# Substitutions in a nanobody against a bacterial monooxygenase

A phenylalanine near the end of a helix is the landmark of this site on a bacterial antibiotic biosynthesis monooxygenase. Around it lie glutamates, small hydrophobic side chains and loops with accessible backbone.

Target sequence: MIERQWKGTAHLSEADRYVAHLLEETFPQLKKIPGFSKATILRRETPAGVEFQVVTVWESLEAVKKFAGEGYDEAVVPEVVREMMVDYDETVVHYEIVREVHHA

Starting nanobody (VHH): QVQLQESGGGLVQAGGSLKLSCTASGLNSNFNYLGWFRQIARKKREFVASISWDGSETNYLDSVKGRFIISRDDAKNTLYLQMNSLKPEDTAVYYCAALRGNLDPARAHFYNYWGQGTQVTVSS

In silico complex, binder last:
């Protein structure tokens, strides 16, 4: 299992619009890709705006490549999303999920 | 830096043909799709056609199927749209665009880079 992480800071006025874009546009498309597992949207307020961390989980790196190609470490940031952001990562980080512990 | 520039627009009579070009810099095989969109004043950009990077997949708006042909020339870094049997309702500003990621190429909201547009006017 691979966890893919991207971070961006949205303008305060654009934060809700960004969440809507992810839920209504981006994530429905990811669900169609074999090996996509889940997505989590994390947010916190900062002096610069609303910082988001978008976390997606995939069965393998090969599944990530079905979405992002061989350049999978490069961020996939549409123009409309760039317009919502004060700042954002141009790269993404991938981790191997070693263990998950759940409470019943 | 990705830069896209359209050319080849103009005035043409109904039933005529026009070939649009989009010269590109900074593109590579990490882009899954290249596409053409069009915009009529005060409306959303409408999907026209898309082509995968290797040329193996093409998609078309239903109303342009059989009339428009999307192609690319990798050696010239150029995307083309051959528009045949033009109708007055094809009048629009035409944009080329590049999509990174395996996302629906018919959705303008997924495209990362856009050209400035070229006007196509079809007179009756």
């Amino acid at each position: 299992m691979i966890e893919r992480q991207w971070k961006g800071t949205a303008h305060l006025s654009e934060a809700d619009r960004y969440v809507a874009h992810l839920l209504e546009e981006t994530f429905p498309q990811l669900k169609k890709i074999p090996g996509f597992s889940k997505a989590t949207i994390l947010r916190r307020e900062t002096p610069a705006g609303v910082e988001f961390q978008v976390v997606t989980v995939w069965e393998s790196l090969e599944a990530v490549k079905k979405f992002a190609g061989e350049g999978y470490d490069e961020a996939v940031v549409p123009e409309v999303v760039r317009e919502m952001m004060v700042d954002y990562d141009e790269t993404v980080v991938h981790y191997e999920i070693v263990r998950e512990v759940h409470h019943a | 830096q990705v830069q896209l520039q359209e050319s080849g627009g103009g005035l043409v009579q109904a039933g005529g043909s026009l070939k649009l070009s989009c010269t590109a810099s900074g593109l590579n095989s990490n882009f899954n799709y290249l596409g053409w969109f069009r915009q009529i004043a005060r409306k959303k950009r409408e999907f026209v056609a898309s082509i995968s990077w290797d040329g193996s997949e093409t998609n078309y708006l239903d109303s342009v199927k059989g009339r428009f042909i999307i192609s690319r020339d990798d050696a010239k870094n150029t995307l083309y749209l051959q528009m045949n049997s033009l109708k007055p309702e094809d009048t629009a500003v035409y944009y080329c665009a590049a999509l990174r990621g395996n996302l629906d190429p018919a959705r303008a909201h997924f495209y990362n880079y856009w050209g400035q547009g070229t006007q196509v006017t079809v007179s009756s």

Numbering is sequential along each chain. All structures and effects were computed, and none was measured.

The starting binder approached mainly through CDR3, with Asn102 and Leu103 against that phenylalanine, the target's Phe67. Its Arg100 and Arg107 formed salt bridges with target Glu74 and Glu25, respectively, while Asn30 in CDR1 and Trp114 in the framework added hydrogen bonds. Each design was built on the running best, initially this sequence. Substitutions were in CDR3 unless noted.

Design 1. The Gly101Lys/Asn102Glu variant was predicted to bind far more weakly than the running best. Gly101 had only grazed target Phe67 and Val76, while Asn102 had rested on Phe67 and hydrogen-bonded to the backbone of Lys66 and Phe67. The variant could not be placed reliably. Replacing glycine restricts a loop, and glutamate lacks asparagine's donor group, so either change may have been responsible.

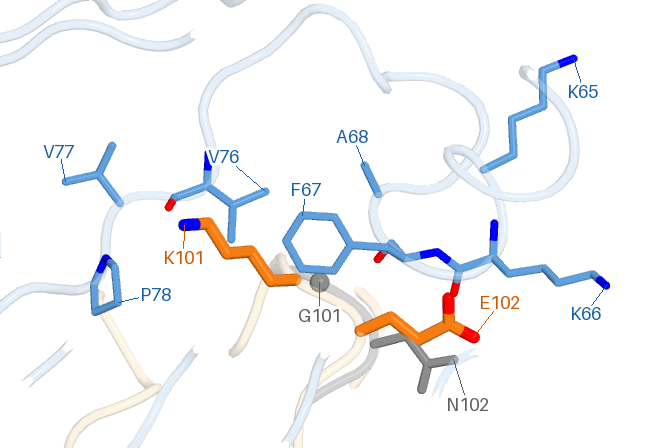
Gly101Lys/Asn102Glu laid onto the earlier pose near target Lys66, Phe67 and Val76, with old side chains gray, new ones orange and target residues blue. Dashes in these pictures mark polar contacts in a single prediction; the text follows the consensus of the predictions, so the two can differ.

Design 2. Following Leu103Ile/Phe110Ile, the binder was expected to bind about as strongly as before. Ile103 kept leucine's contacts with target Gln29 and Phe67. Phe110 had covered target Glu25, Thr26 and Gln29, whereas Ile110 only brushed Glu25 and Pro78. New contacts from binder His109 to Glu25 and from binder Tyr113 to target Arg82 may have compensated.

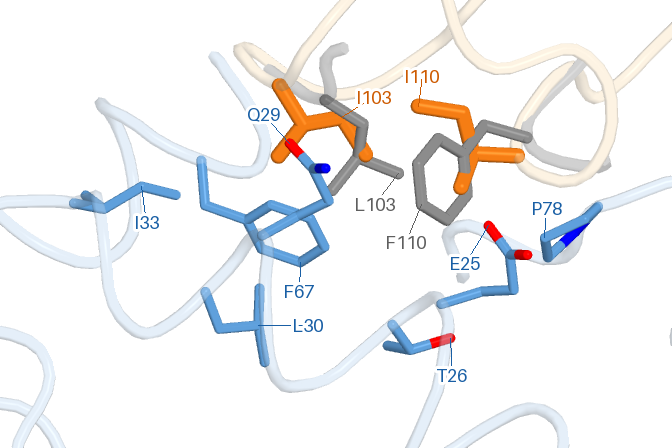
Leu103Ile/Phe110Ile beside target Glu25, Gln29, Phe67 and Pro78.

Design 3. Phe110Leu on the target: a large predicted improvement. Leucine kept the contacts with target Glu25 and Gln29 and gave up Thr26, while binder His109 settled against Glu25. Those shifts hardly explain so large a gain, but a flexible aliphatic side chain may fit this helix face better than a rigid ring. This became the running best.

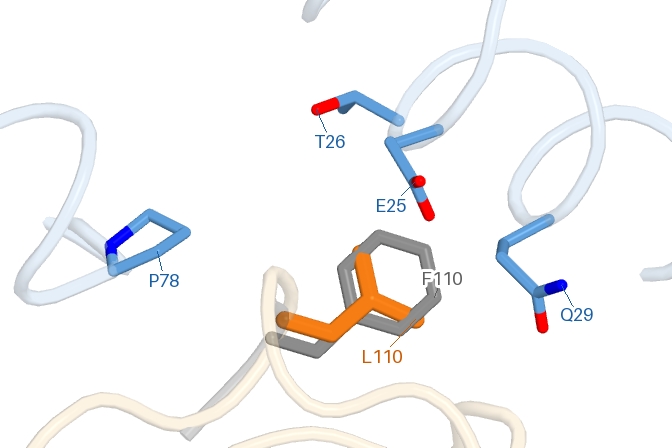
Phe110Leu beside target Glu25, Thr26 and Gln29.

Design 4. When Leu110Ile was introduced into the running best, predicted binding declined. Leucine had rested against target Glu25 and Gln29, but its isomer merely skimmed Gln29 and Pro78, and a new backbone hydrogen bond between binder Trp114 and target Glu79 did not make up the difference. Isoleucine branches closer to the backbone, which probably put its bulk in the wrong place.

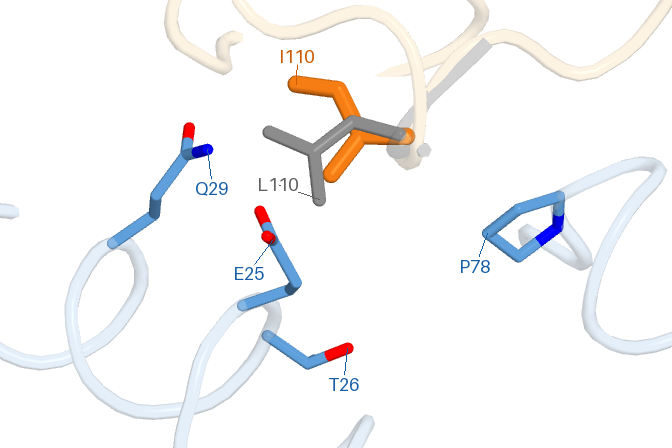
Leu110Ile beside target Glu25, Gln29 and Pro78.

Design 5. Modeling suggested that, upon Tyr111Phe/Tyr113Asp, the binder lost a great deal of affinity. Phe111 preserved the backbone-to-backbone hydrogen bond with target Glu79. Tyr113 had lain against target Arg82, but Asp113 scarcely reached it and formed no salt bridge despite its opposite charge. The lost ring is a plausible cause, although the missing hydroxyl at 111 cannot be excluded.

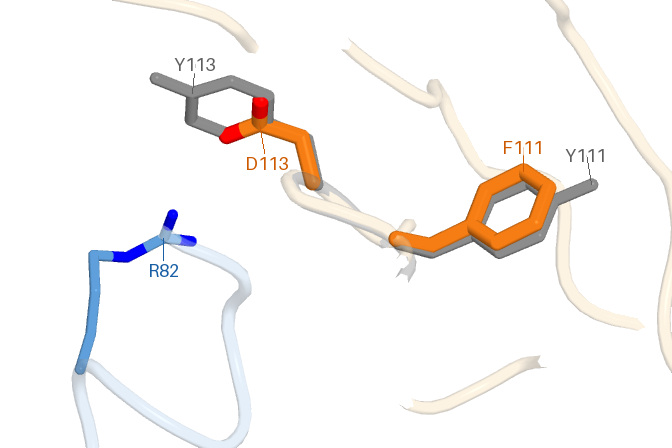
Tyr111Phe/Tyr113Asp with target Arg82.

Design 6. The change was Leu110Lys, and the binder's modeled hold on the target became far looser. Leucine's contacts with target Glu25 and Gln29 gave way to an uncertain binding arrangement. Lysine might seem a natural partner for Glu25, but this position appeared to use the hydrocarbon parts of the target's side chains, where burying a charge is costly.

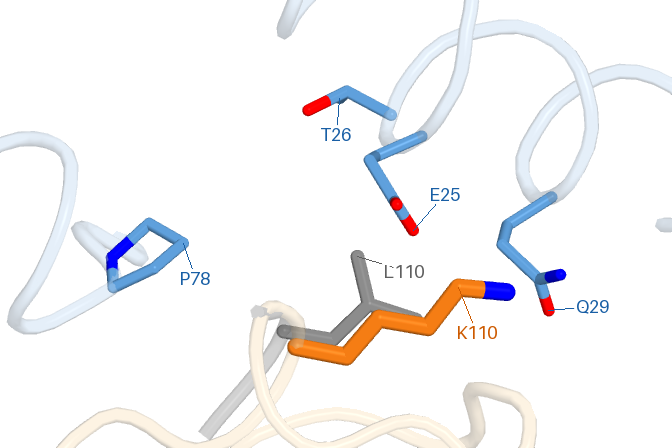
Leu110Lys laid onto the earlier pose near target Glu25 and Gln29.

Design 7. The Asn30Arg/Arg100Ser variant, altered in both CDR1 and CDR3, was expected to show weaker binding than the running best. Arg30 took over the salt bridge to target Glu74 but lost asparagine's hydrogen bonds to the Glu70 and Gly71 backbone. Ser100 lost arginine's bond to Gly71 and only grazed target Val76. Relocating the charge apparently could not replace the backbone bonds and packing.

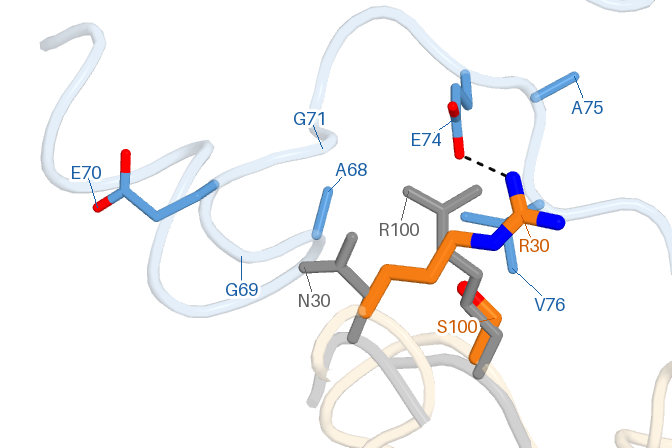
Asn30Arg/Arg100Ser beside target Glu70, Gly71, Glu74 and Val76.

Design 8. Following Leu110Met, the binder was predicted to bind about as strongly as before. Methionine kept target Glu25 and traded Gln29 for Thr26 and Pro78, while binder Arg100 lost its hydrogen bond to target Gly71. Like leucine, methionine is nonpolar and unbranched at its first side-chain carbon, which may explain the tolerance. Leu110 stayed.

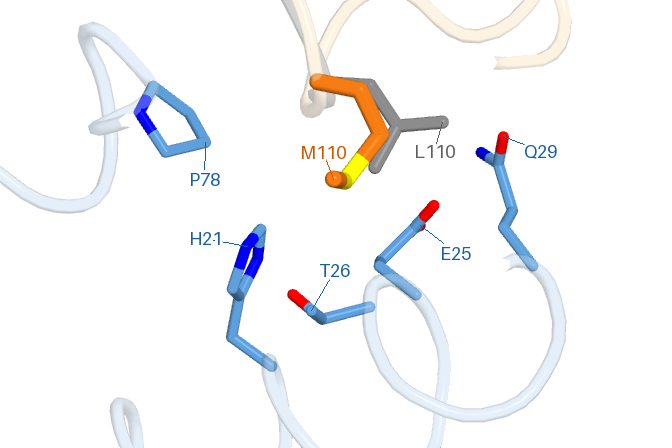
Leu110Met beside target Glu25, Thr26, Gln29 and Pro78.

Design 9. Arg100Tyr on the target: probably a wash, by prediction. Tyrosine gave up the salt bridge to target Glu74 but kept the Gly71 backbone bond and the Val76 contact. Binder Phe31 and Asn112 also closed in on Val76. The salt bridge therefore seemed replaceable when a long side chain maintained the other contacts. Arg100 was retained.

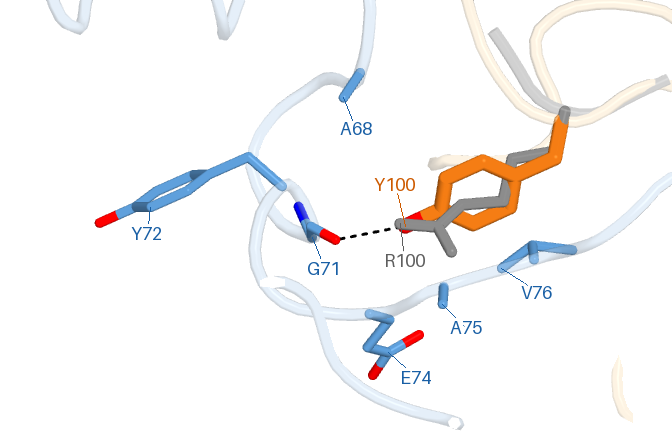
Arg100Tyr beside target Gly71, Glu74 and Val76.

Design 10. When Leu110Asp was introduced, predicted binding fell sharply. Where leucine had lain against target Glu25 and Gln29, aspartate gave no dependable model of the complex. Its carboxylate would face Glu25 and offer little nonpolar surface. Since lysine had also fared badly, the position seemed to reject charge of either sign.

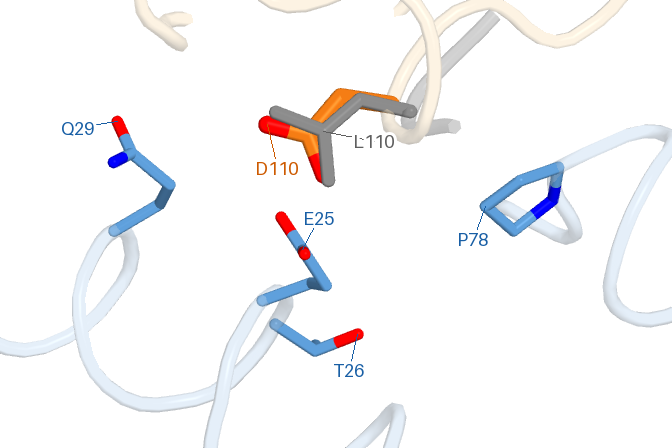
Leu110Asp with target Glu25, Thr26 and Gln29.

Design 11. Modeling suggested that, upon Asn112Ser, the binder gained affinity. Serine kept the backbone hydrogen bond to target Arg82 and dropped asparagine's bond to the Val77 backbone. Binder Arg100 lost its packing against target Glu74 but gained a bond to the Ala68 backbone, and binder Asn102 rested on Phe67. A smaller side chain may have let the loop seat better. This became the running best.

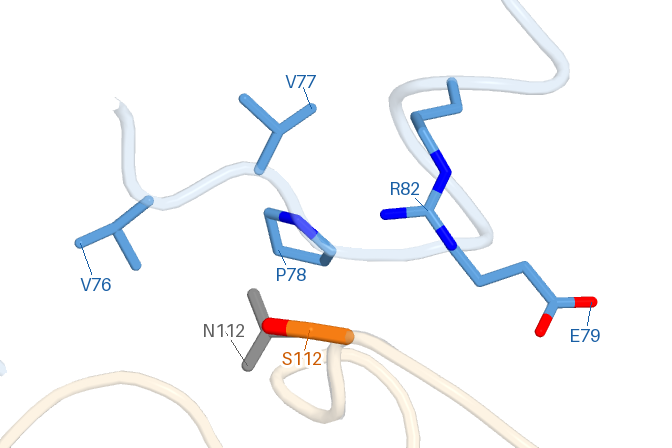
Asn112Ser beside target Val77 and Arg82.

Design 12. The change was Ser112Asp, and the predicted hold was far looser. Aspartate kept the Arg82 bond and added hydrogen bonds to the target backbone at Val77 and Glu79, and binder Trp114 also bonded to Glu79. However, binder Asn30 lost its bond to target Glu70, and Arg100 lost those to Ala68 and Gly71. Local gains apparently came at the expense of distant anchors, and repulsion from Glu79 may have added to the cost.

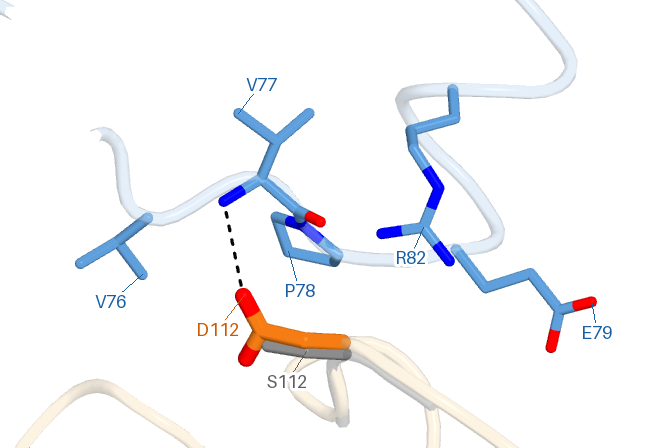
Ser112Asp beside target Val77, Glu79 and Arg82.

Design 13. The Asn102Phe variant was predicted to bind more weakly than the running best. The ring spread over target Lys66, Phe67 and Gly69, and the main-chain bond with Phe67 survived. The hydrogen bond to the Lys66 backbone disappeared, as did that from binder Asn30 to target Glu70. Extra nonpolar surface seemed a poor exchange for a well-placed amide.

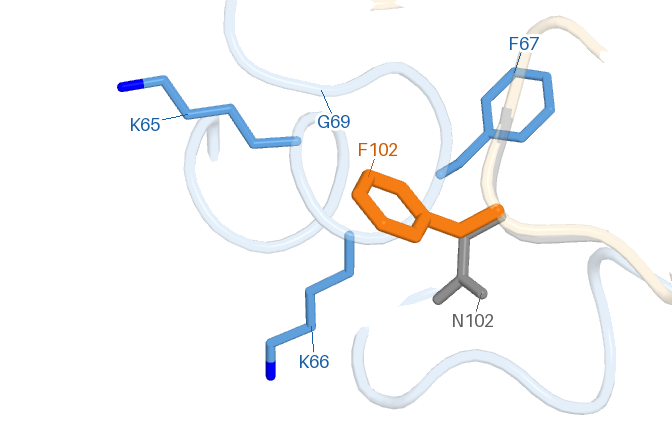
Asn102Phe beside target Lys66, Phe67 and Gly69.

Design 14. Following Gly101Met/Asn102Ser, the binder was expected to bind much more weakly. Glycine had lightly touched target Phe67, and asparagine had gripped the Lys66 and Phe67 backbone, but the variant had no trustworthy placement. As in design 1, the two effects could not be separated. The loop may need glycine's flexibility or small size, and serine may be too short to replace asparagine.

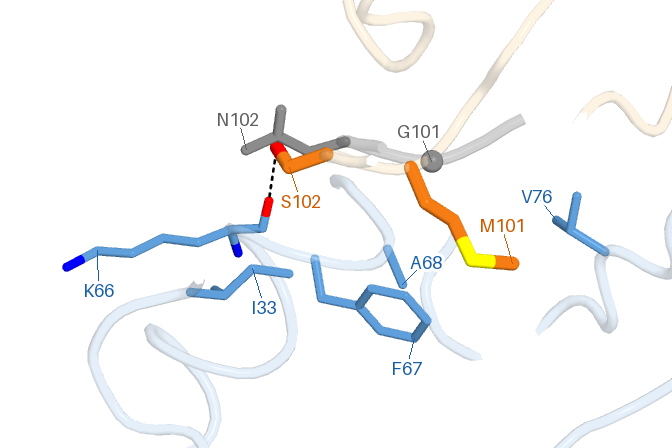
Gly101Met/Asn102Ser with target Lys66, Phe67 and Val76.

Design 15. Leu103Tyr/His109Val on the target: a predicted improvement. Tyrosine kept leucine's contacts with target Gln29 and Phe67 and extended to Thr26 and Val76, plausibly bridging the helices and the neighboring loop. Val109 kept histidine's contact with target Glu25 and exchanged Val80 for His21. Neither substitution was tested alone, so the credit belonged to the pair, and both entered the running best.

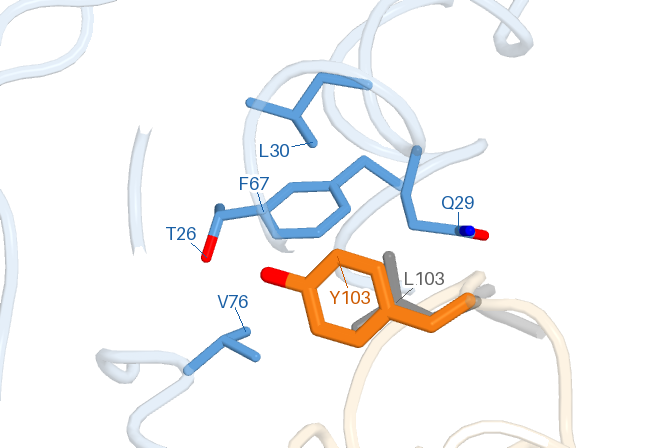
Leu103Tyr beside target Thr26, Gln29, Phe67 and Val76.

Design 16. When Tyr111His/Tyr113Arg was introduced, predicted binding declined steeply. Tyr111 had paired its backbone with target Glu79 and Tyr113 had leaned on Arg82, but the variant yielded no reliable complex. Arg113 would bring a like charge toward Arg82, and His111 might support the loop less well. As in design 5, replacing both tyrosines left their roles unresolved.

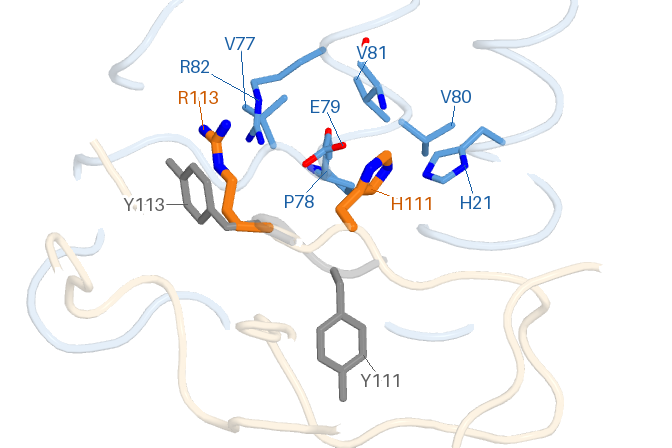
Tyr111His/Tyr113Arg laid onto the earlier pose near target Glu79 and Arg82.

Design 17. Modeling suggested that, upon Asn30Arg/Tyr103Asn, the binder lost affinity. In CDR1, Arg30 again exchanged backbone bonds to target Glu70 and Gly71 for a salt bridge with Glu74. Asn103 touched only target Gln29, leaving Thr26, Phe67 and Val76. A small polar residue probably covers this largely nonpolar patch poorly, although either substitution could have caused the loss.

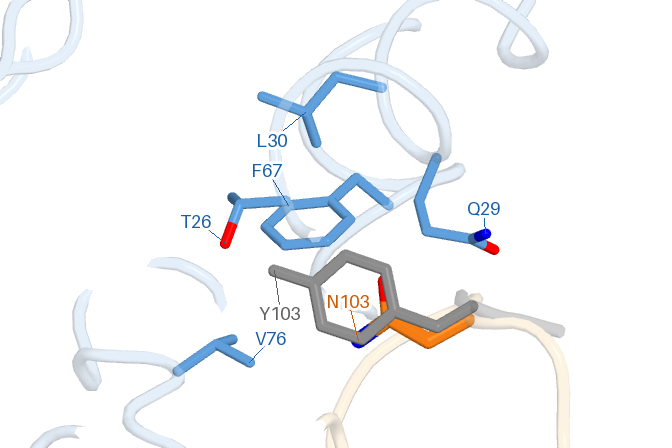
Tyr103Asn beside target Thr26, Gln29, Phe67 and Val76.

Design 18. The change was Ser112His, and the computed hold was looser. Histidine kept serine's backbone bond to target Arg82, lay against Val76 and Val77, and added hydrogen bonds to Val77 and Arg82. Despite further gains by binder Arg100 and Trp114, Arg100 lost its bond to target Ala68 and binder Tyr113 left Arg82. A larger residue at 112 again seemed to disturb the fit elsewhere.

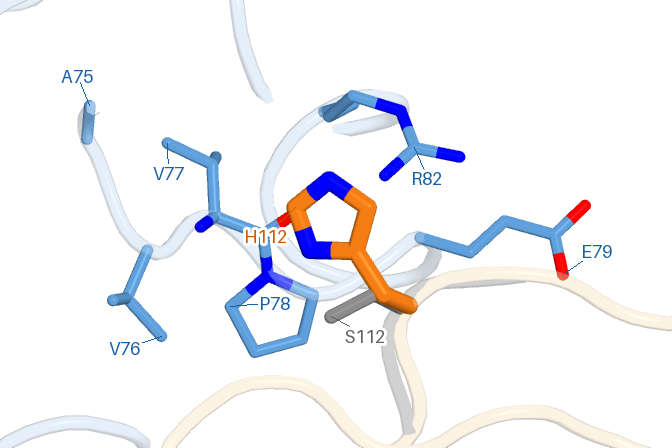
Ser112His beside target Val76, Val77 and Arg82.

Design 19. The Asp104Val/Tyr113Asp variant was expected to bind far more weakly than the running best. Asp104 had hydrogen-bonded through its backbone to target Gln29, and Tyr113 had covered Arg82. The variant's position on the target was too uncertain to assign contacts. Valine may have distorted the loop, but Tyr113Asp had also featured in the large loss of design 5.

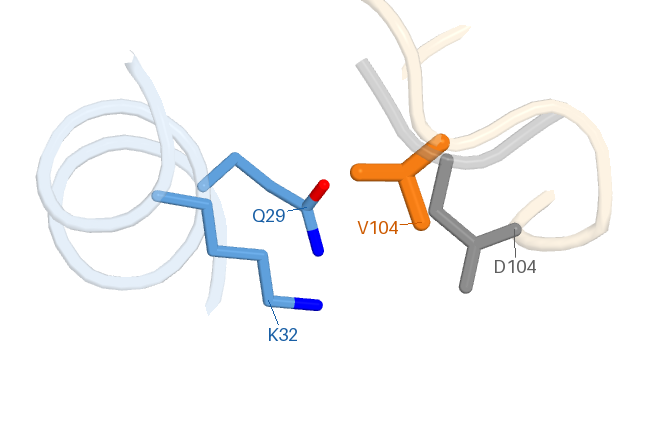
Asp104Val laid onto the earlier pose near target Gln29 and Lys32.

The best overall was design 15, carrying Leu103Tyr/His109Val/Phe110Leu/Asn112Ser. Its interface was modeled with confidence, and it was predicted to bind far more strongly than the starting nanobody.

Final sequence: QVQLQESGGGLVQAGGSLKLSCTASGLNSNFNYLGWFRQIARKKREFVASISWDGSETNYLDSVKGRFIISRDDAKNTLYLQMNSLKPEDTAVYYCAALRGNYDPARAVLYSYWGQGTQVTVSS

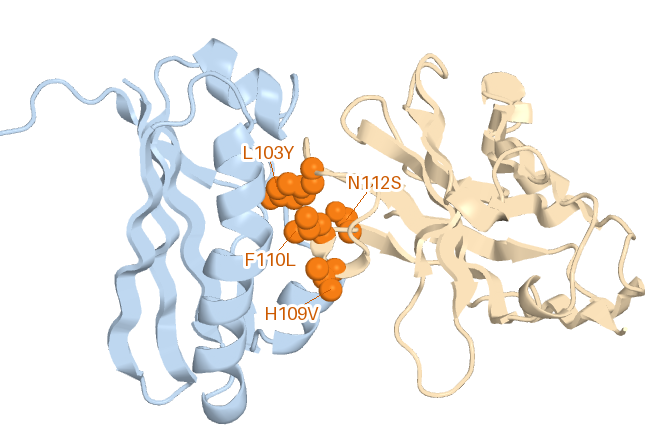
The final complex, with the target pale blue, the binder pale orange and the side chains that differ from the start as orange spheres.

The predictions favored a binder that covered the target surface from Glu25 and Gln29 across to Phe67 and Val76. Binder position 110 did best with leucine or methionine, less well with phenylalanine or isoleucine, and very poorly with lysine or aspartate. Tyrosine at 103, together with valine at 109, extended that coverage.

Around this patch, the predictions favored hydrogen bonds to the target's backbone, from binder Asn102 to Lys66 and Phe67 and from binder Asn30 to Glu70 and Gly71. Position 100 suited a long hydrogen-bond donor, arginine or tyrosine, and position 112 suited a small serine. Binder Asp104, Tyr111 and Tyr113 met target Gln29, Glu79 and Arg82, respectively. These and Gly101 looked safest left alone, although they were only changed in pairs. Binder Arg107 and Trp114 also met the target but were never varied.

The changes to avoid, by these predictions, were charge at 110, larger residues at 112, and trading backbone hydrogen bonds for extra bulk or a new salt bridge.